Biochemist: Our target is 2-aminoadipate transaminase from Burkholderia, possibly only one domain of it. Enzymes of this kind use pyridoxal phosphate to move amino groups between molecules. Here is the sequence we're working with.

Target: MFEDNLARMTRTIEACFPPGTKVSRPAGGFVLWLELPKRFDSRALFDAALEQGICFAPGDIFSASRRFRHCLRLSAGHVWNEHIEDGVRCLGRLAQAQLAR

The binder is a 93-residue minibinder, and this is the first template.

Starting binder: SELKQLLKNIYSVYEKARRKLGGNAPMMLLALFVKAYEMKDDILELAEKNPDYLKRVKEMYSIVDSVEDPYDFTEEQANKILKMAKELIDEVQ

Structure prediction before any mutation:
Amino acid sequence: MFEDNLARMTRTIEACFPPGTKVSRPAGGFVLWLELPKRFDSRALFDAALEQGICFAPGDIFSASRRFRHCLRLSAGHVWNEHIEDGVRCLGRLAQAQLAR
Amino acid sequence: SELKQLLKNIYSVYEKARRKLGGNAPMMLLALFVKAYEMKDDILELAEKNPDYLKRVKEMYSIVDSVEDPYDFTEEQANKILKMAKELIDEVQ
Repeated sequence: MFEDNLARMTRTIEACFPPGTKVSRPAGGFVLWLELPKRFDSRALFDAALEQGICFAPGDIFSASRRFRHCLRLSAGHVWNEHIEDGVRCLGRLAQAQLAR
Repeated sequence: SELKQLLKNIYSVYEKARRKLGGNAPMMLLALFVKAYEMKDDILELAEKNPDYLKRVKEMYSIVDSVEDPYDFTEEQANKILKMAKELIDEVQ
């Protein structure tokens, strides 16, 4: 079940997130790490996504130096509902809107 | 005061998360953690003028700092932070 959701999530990210987005899966977990173009601000995305009922972990909370501001982490193990694909598509649209500015 | 307002914003984010995330408790807890983490430097700076407030803010953030993975932030930890924030809000001013 989690493996199927990870695969579905990865395909959706590849289809909907800005060109140049890198996706990786840290060993031992049902999480995906996304690295967007360097100018991307995951904190601004967090605020916009929450308004749409979507929550994720911005990358800068994983480093005291806040090095990963252009990154984010998605969990397949913590967000299980039939709307995962719609949520990821929404995140992709919001991320593209930010970078188009 | 600015300190009181920032502490109230922690509550505001939690209430918004409750409305927007619809009972997805792990995601509601994650949203609280992310926002508390974001505000840490500003809250500490504002609390710096009063040693009692600074000590209590540091105690509150020791809970935040003890969390290794934001997705493992618990309801117990969240309730403790919210209680400490509430007590400070009532005393600031």

What does the site look like?

Structural biologist: It mixes greasy and charged surface. One target helix offers R43, F46, D47, L50 and E51. A loop follows, running from G53 through I54, C55, F56 and A57 to P58, and then I61 and F62 on another helix. Strand residues V31, R73 and S75 lie at one side, with H78, H83 and I84 nearby.

On the binder, helix 1 sends K16 and K20 to E51, and L21 to L50 and the loop. Helix 2 lays M27, L30, F33, V34 and Y37 over the greasy parts, while K35 pairs with D47 and E38 with R43. A binder loop adds D69, which pairs with R73, then P70 against I61 and F62, and Y71 near A57, R73, S75 and H78. Keep in mind that all of this is computed: the structures and the binding effects come from a model, and nothing has been tested at the bench.

Biochemist: Start with helix 1. I'd welcome your opinion on whether K20->S pushes the predicted affinity of the binder up or down.

Structural biologist: Down, the model says, so the template stays. K20 lies along L50 and E51 and forms a salt bridge with E51. S20 only grazes L50 and G53. Serine is short and uncharged, so the likely reason is that E51 loses a partner.

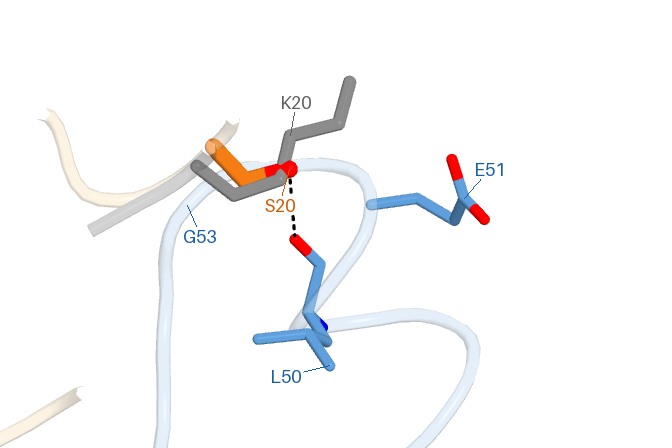
Close-up of K20->S with the target's L50, E51 and G53; the old side chain is gray, the new one orange and the target's residues blue. These views use one predicted model apiece and draw its polar contacts as dashes; the text goes by what most predictions agree on, which may be fewer bonds.

Biochemist: One turn earlier on the same helix, K16->Y: keep or toss, going by predicted binding?

Structural biologist: Toss; predicted binding worsens a great deal. K16 also rests on L50 and E51 and pairs with E51. With Y16, the model can't settle on a trustworthy placement, so there are no new contacts to read. Tyrosine carries no positive charge to answer E51, which probably contributes.

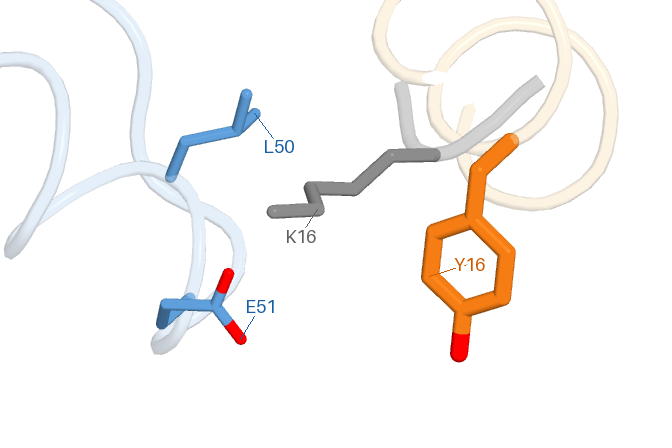
Close-up of K16->Y, laid onto the earlier design's pose, with the target's L50 and E51.

Biochemist: Next, a double: L30->I on helix 2 and D69->F in the loop. Does the pair improve complementarity at the interface with the target?

Structural biologist: No, binding is predicted to be far worse, and the template stands. L30 touches C55 and F56, while I30 keeps only C55. D69 has a salt bridge with R73, but F69 finds no lasting contact on the target. Phenylalanine can't replace that charge, which may be part of the trouble, though this design can't divide the blame between the two mutations.

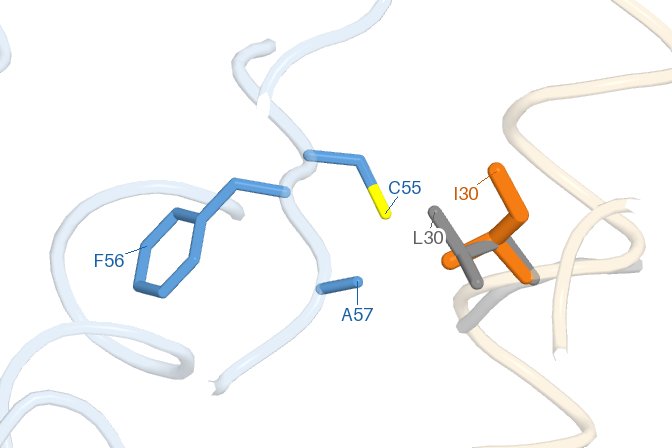
Close-up of L30->I with the target's C55, F56 and A57.

Biochemist: E38 sits on helix 2, facing R43. Would E38->R raise or lower the predicted affinity?

Structural biologist: Neither, it seems; the prediction hardly moves, and the template is retained. E38 pairs with R43 but sits close to D47, which is also negative. R38 gives up the first interaction and forms salt bridges with D47 and D60, while touching R43 and F46. My inference is that one set of charge pairs roughly pays for the other.

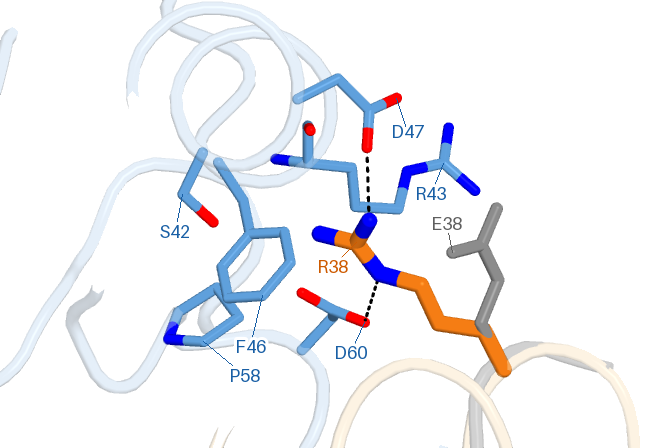
Close-up of E38->R with the target's S42, R43, F46, D47, P58 and D60.

Biochemist: Back to helix 1 with a milder change, K16->R. Keep or toss?

Structural biologist: Toss; binding is predicted to weaken. The contacts don't explain why. R16 still pairs with E51, adds a salt bridge with D47, and lies against F46, D47 and L50. But the binder also settles into a different pose, so this isn't a clean swap of one side chain.

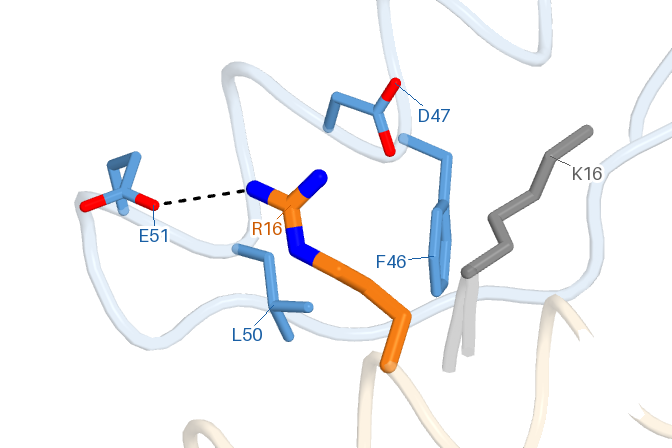
Close-up of K16->R, the old binder laid onto the new pose, with the target's F46, D47, L50 and E51.

Biochemist: L21, near the end of helix 1, touches L50, G53, I54 and C55. Does L21->F improve complementarity there?

Structural biologist: No, the model expects weaker binding, so the template is unchanged. F21 touches the same four residues. The differences are next door: K20 loses its salt bridge with E51 and its packing on L50, gaining only a hydrogen bond to E51's backbone. Perhaps the bulkier aromatic ring disturbs its neighbors.

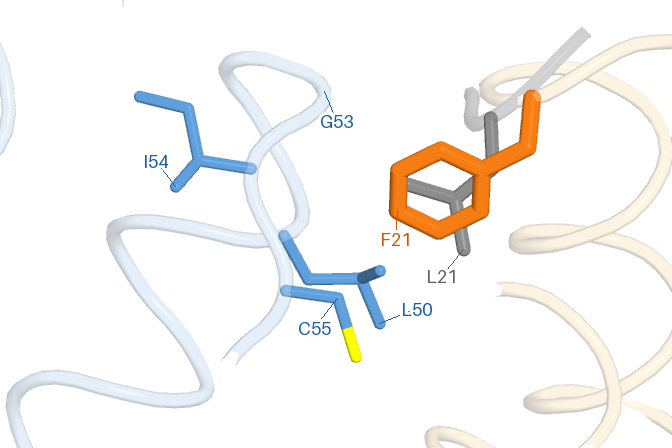
Close-up of L21->F with the target's L50, G53, I54 and C55.

Biochemist: On helix 2, Y37 lies against I61. I'd like your view on Y37->K: predicted affinity up or down?

Structural biologist: Up, according to the model, and this design becomes the new template. K37 still lies against I61, so the listed contacts don't account for the gain; elsewhere, Y71 even loses A57. One possibility is that lysine's long carbon chain covers I61 while its charge stays in water.

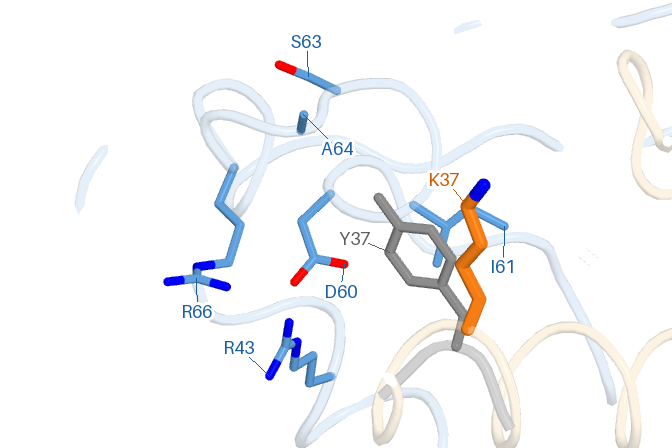
Close-up of Y37->K with the target's R43, D60, I61, S63, A64 and R66.

Biochemist: With K37 in place, take L30->M on helix 2. Keep or toss, by predicted binding?

Structural biologist: Either. Predicted binding is about the same, so the template stays put. M30 holds C55 and F56 just as L30 does. F33 and P70 each lose contact with I61, without a visible penalty. Both side chains are greasy and similar in size, which probably explains the tie.

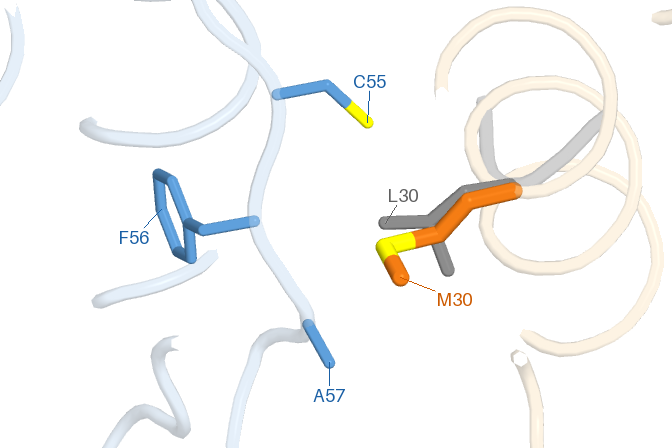
Close-up of L30->M with the target's C55, F56 and A57.

Biochemist: Another double: L30->E on helix 2 with Y71->F in the loop. Does it make a better match to the target?

Structural biologist: No, binding is predicted to be unchanged, and the template carries on. E30 keeps C55 but drops F56. In this template Y71 touches R73 and S75; F71 holds both and adds V31. The greasier ring may offset what the charged E30 gives up, but with both changed at once, that's only a guess.

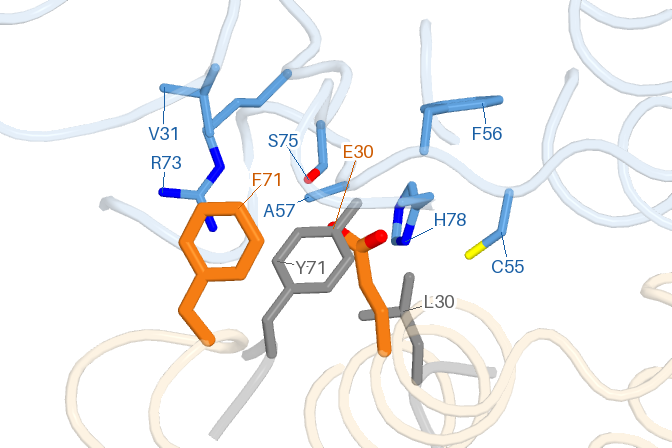
Close-up of Y71->F and L30->E with the target's V31, C55, F56, A57, R73, S75 and H78.

Biochemist: Now K37->R, at the position that lies on I61. Does the predicted affinity shift?

Structural biologist: In neither direction, by the model's reckoning, so K37 stays. R37 remains on I61 and its side chain adds a hydrogen bond to I61's backbone, yet the prediction doesn't reward it. Both residues are long and positively charged, so near-equivalence is reasonable.

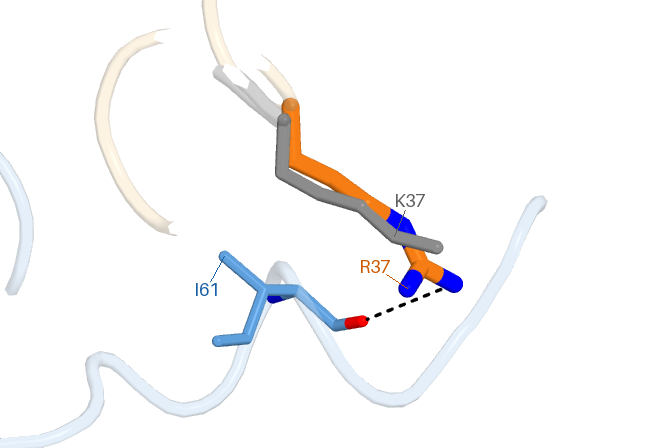
Close-up of K37->R with the target's I61.

Biochemist: V13->T on helix 1, together with Y71->D in the loop. Keep or toss?

Structural biologist: Keep; predicted binding improves, and this design is the new template. V13 only grazes L50, and T13 only grazes L50 and F46. Y71 rests on R73 and S75, whereas D71 forms a salt bridge with R73. That opposite charge is the likelier source of the gain, but neither mutation is tested alone, so the credit stays shared.

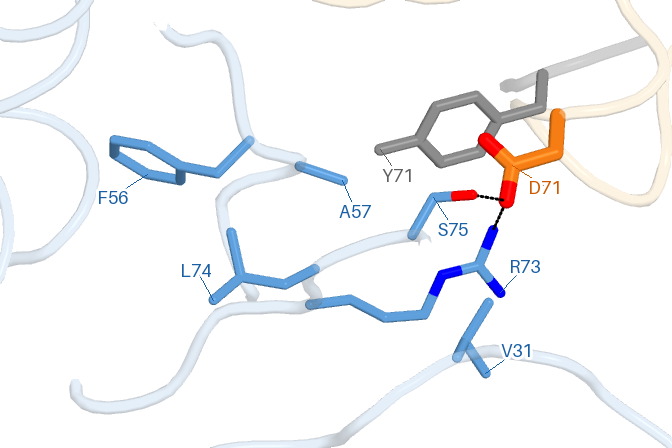
Close-up of Y71->D with the target's V31, F56, A57, R73, L74 and S75.

Biochemist: M27, at the start of helix 2, now reaches I54 and I84. Does M27->V improve complementarity?

Structural biologist: No, predicted binding worsens, so M27 is retained. V27 touches C55 instead and loses both isoleucines. L21 also lets go of L50 and I54. Valine is shorter than methionine, so it probably can't reach as far.

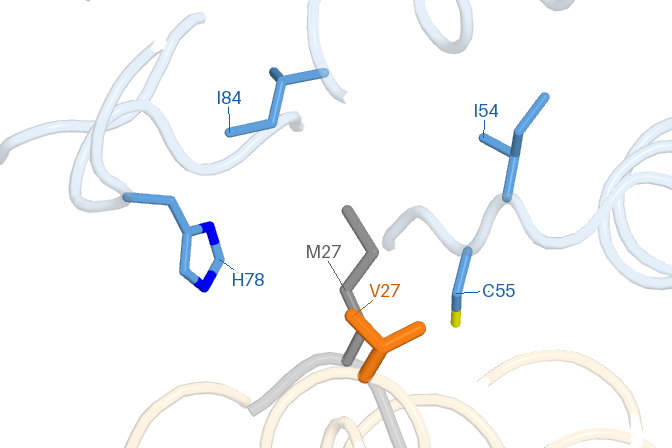
Close-up of M27->V with the target's I54, C55, H78 and I84.

Biochemist: Let's repeat K16->R on this newer template. Predicted affinity up or down?

Structural biologist: Neither; the prediction is about level, and K16 stays. R16 pairs with both D47 and E51 and still rests on L50. Arginine keeps the positive charge, which fits a neutral result, but the extra salt bridge earns nothing visible. The background matters too, since the same swap is predicted to hurt the starting design.

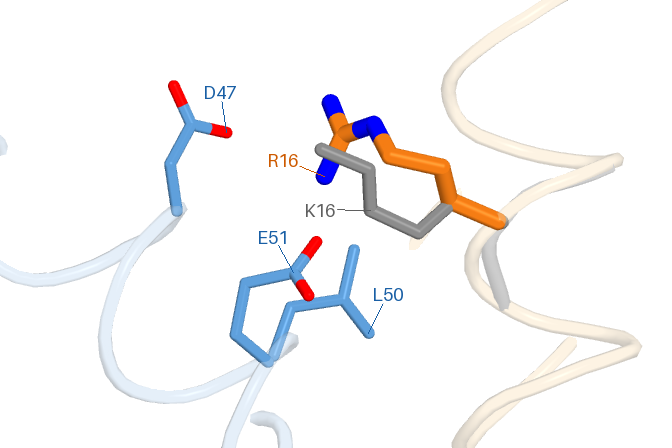
Close-up of K16->R on the newer template, with the target's D47, L50 and E51.

Biochemist: E38 again, still paired with R43 from helix 2. E38->I: keep or toss?

Structural biologist: Keep; the model predicts better binding, and I38 enters the template. That's surprising from the contacts, because the salt bridge with R43 disappears and I38 only brushes R43 and I61. Perhaps that charge pair is worth little here and a greasy side chain suits the surroundings better, but the contacts don't prove it.

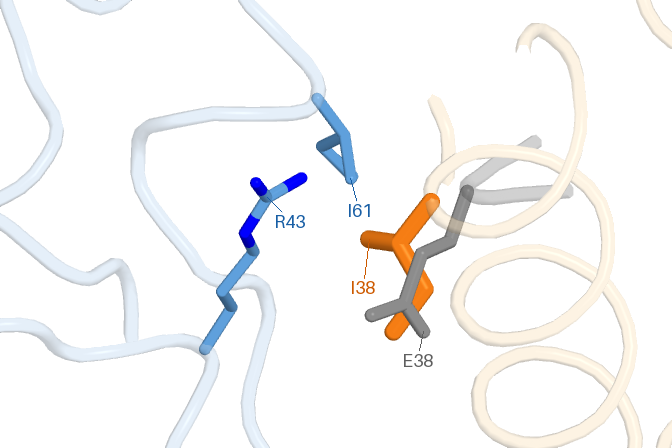
Close-up of E38->I with the target's R43 and I61.

Biochemist: In the loop, P70 sits on I61 and F62. Does P70->S improve the fit?

Structural biologist: No, binding is predicted to be far worse, and the template stays. S70 has no lasting contact with the target, and the whole pose changes. Serine is small and polar, a poor substitute on a greasy patch, which is probably part of the reason.

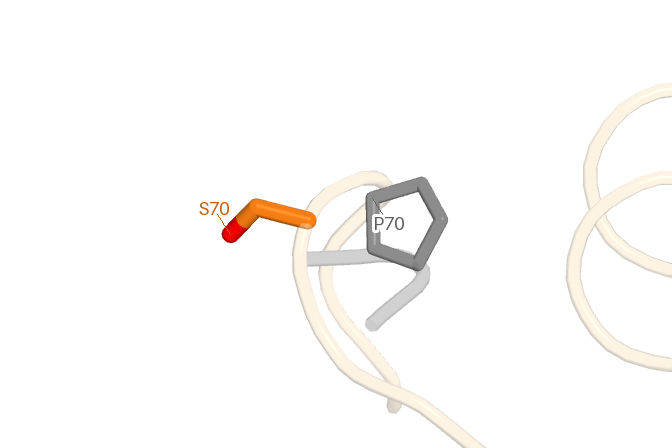
Close-up of P70->S, the old binder laid onto the new pose, with no target residue close enough to be drawn.

Biochemist: A31 on helix 2 only grazes F46, L50 and C55. Would A31->L push the predicted affinity up or down?

Structural biologist: Down, and by a large margin in the model, so A31 remains. L31 does pack against F46 and L50. Meanwhile K16 loses L50, and K20 loses its packing on E51. Leucine is much larger than alanine, so crowding is a fair inference: more contact at one position needn't mean a better interface.

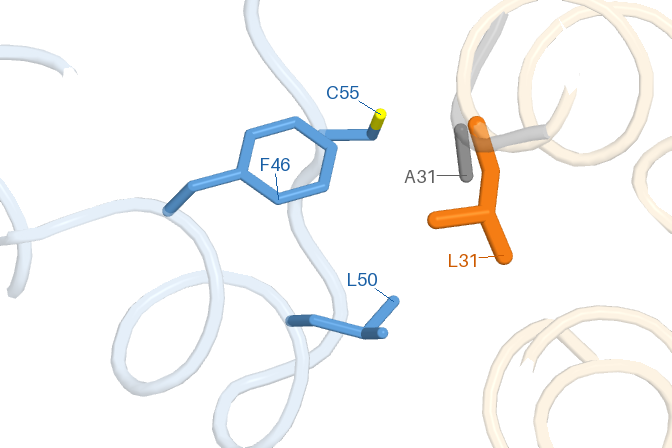
Close-up of A31->L with the target's F46, L50 and C55.

Biochemist: Now K16->R on helix 1 combined with P70->S in the loop. Keep or toss?

Structural biologist: Toss; predicted binding is far worse. R16 pairs with D47 and touches L50, but loses E51 and sits close to R43, another positive charge. S70 again holds nothing, and the pose shifts. P70->S alone is predicted to do similar harm to this same template, so K16->R needn't be responsible.

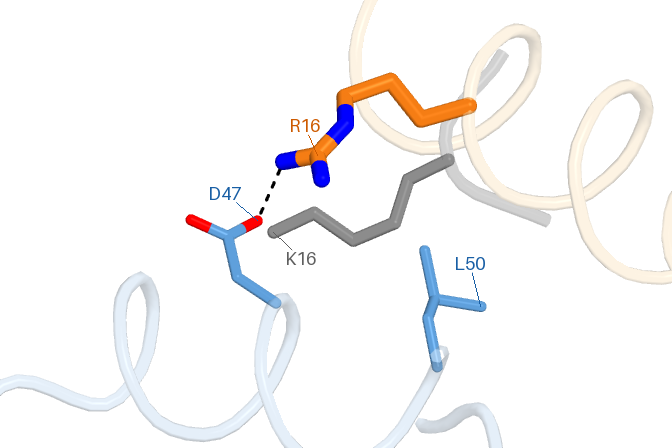
Close-up of K16->R from the double mutant, the old binder laid onto the new pose, with the target's D47 and L50.

Biochemist: Another pair: L21->P on helix 1 and K37->Q on helix 2. Does it improve complementarity?

Structural biologist: No, the prediction is for weaker binding, and the template holds. L21 touches L50, G53 and I54, but P21 only grazes G53. Q37 stays on I61, as K37 does. Proline fits poorly within a helix and covers less surface than leucine, so L21->P is the natural suspect, though the pair was never separated.

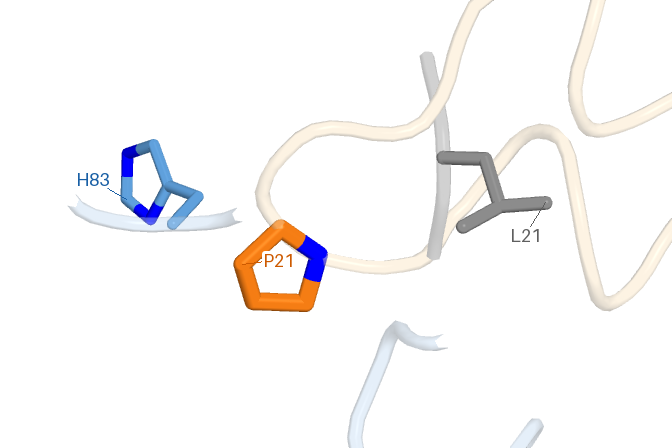
Close-up of L21->P, the old binder laid onto the new pose, with the target's H83.

Biochemist: And K16->R by itself on this template, with P70 left alone?

Structural biologist: No real change in predicted affinity, so K16 is kept. R16 pairs with D47 and E51 and lies on L50 and E51. Around it, M27 trades H78 for I54. Like lysine, arginine supplies the positive charge this spot seems to need, and again the added salt bridge brings no predicted gain.

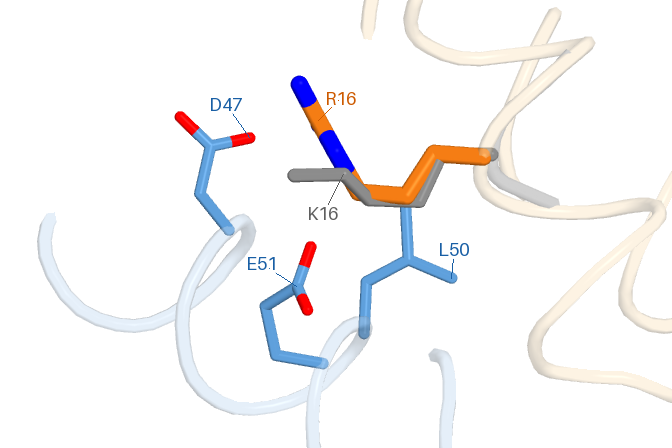
Close-up of K16->R alone, with the target's D47, L50 and E51.

Biochemist: So which design stands as the best overall?

Structural biologist: The one carrying V13->T, Y37->K, E38->I and Y71->D. Its binding is predicted to be far better than the starting design's, and the model is confident of its interface. Whether it binds in reality is unknown.

Best design: SELKQLLKNIYSTYEKARRKLGGNAPMMLLALFVKAKIMKDDILELAEKNPDYLKRVKEMYSIVDSVEDPDDFTEEQANKILKMAKELIDEVQ

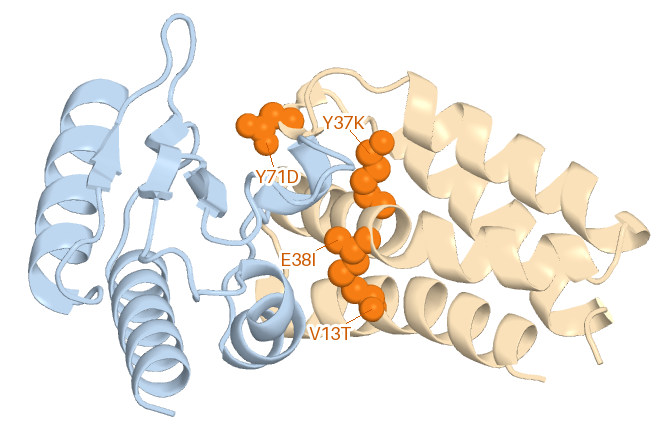
The whole complex, target in pale blue and binder in pale orange, with the side chains that differ from the starting design as orange spheres.

Biochemist: What does this target want from a binder, then?

Structural biologist: The predictions favor long, positively charged side chains opposite the acidic end of the site. K16 and K20 answer E51, and K35 answers D47. Losing the charge at 16 or 20 is predicted to hurt. Arginine at 16 is neutral in the later templates but worse in the first, so lysine is the safer choice.

For the greasy center, they favor side chains of the right size. L21 suits L50 and the loop better than phenylalanine does, and M27 does better than valine. Position 30 is more forgiving: methionine matches leucine, and even glutamate is tolerated, though only seen alongside Y71->F. P70 on I61 and F62 looks essential, since both designs with serine there fall far behind. A31 should stay small.

At the edges, lysine or arginine at 37 serves I61 better than tyrosine. At 38, isoleucine beats glutamate despite giving up a salt bridge. Near R73, acidic residues look right: D69 already pairs with it, and D71 joins in, though its benefit arrives together with V13->T, and the loss of D69 is seen only together with L30->I.

What to avoid, by these predictions, is removing charge opposite E51, putting a small polar residue on the I61 and F62 patch, or forcing bulk into a tight spot. Counting contacts isn't enough either: A31->L gains some and is predicted to do far worse, while E38->I loses some and is predicted to do better.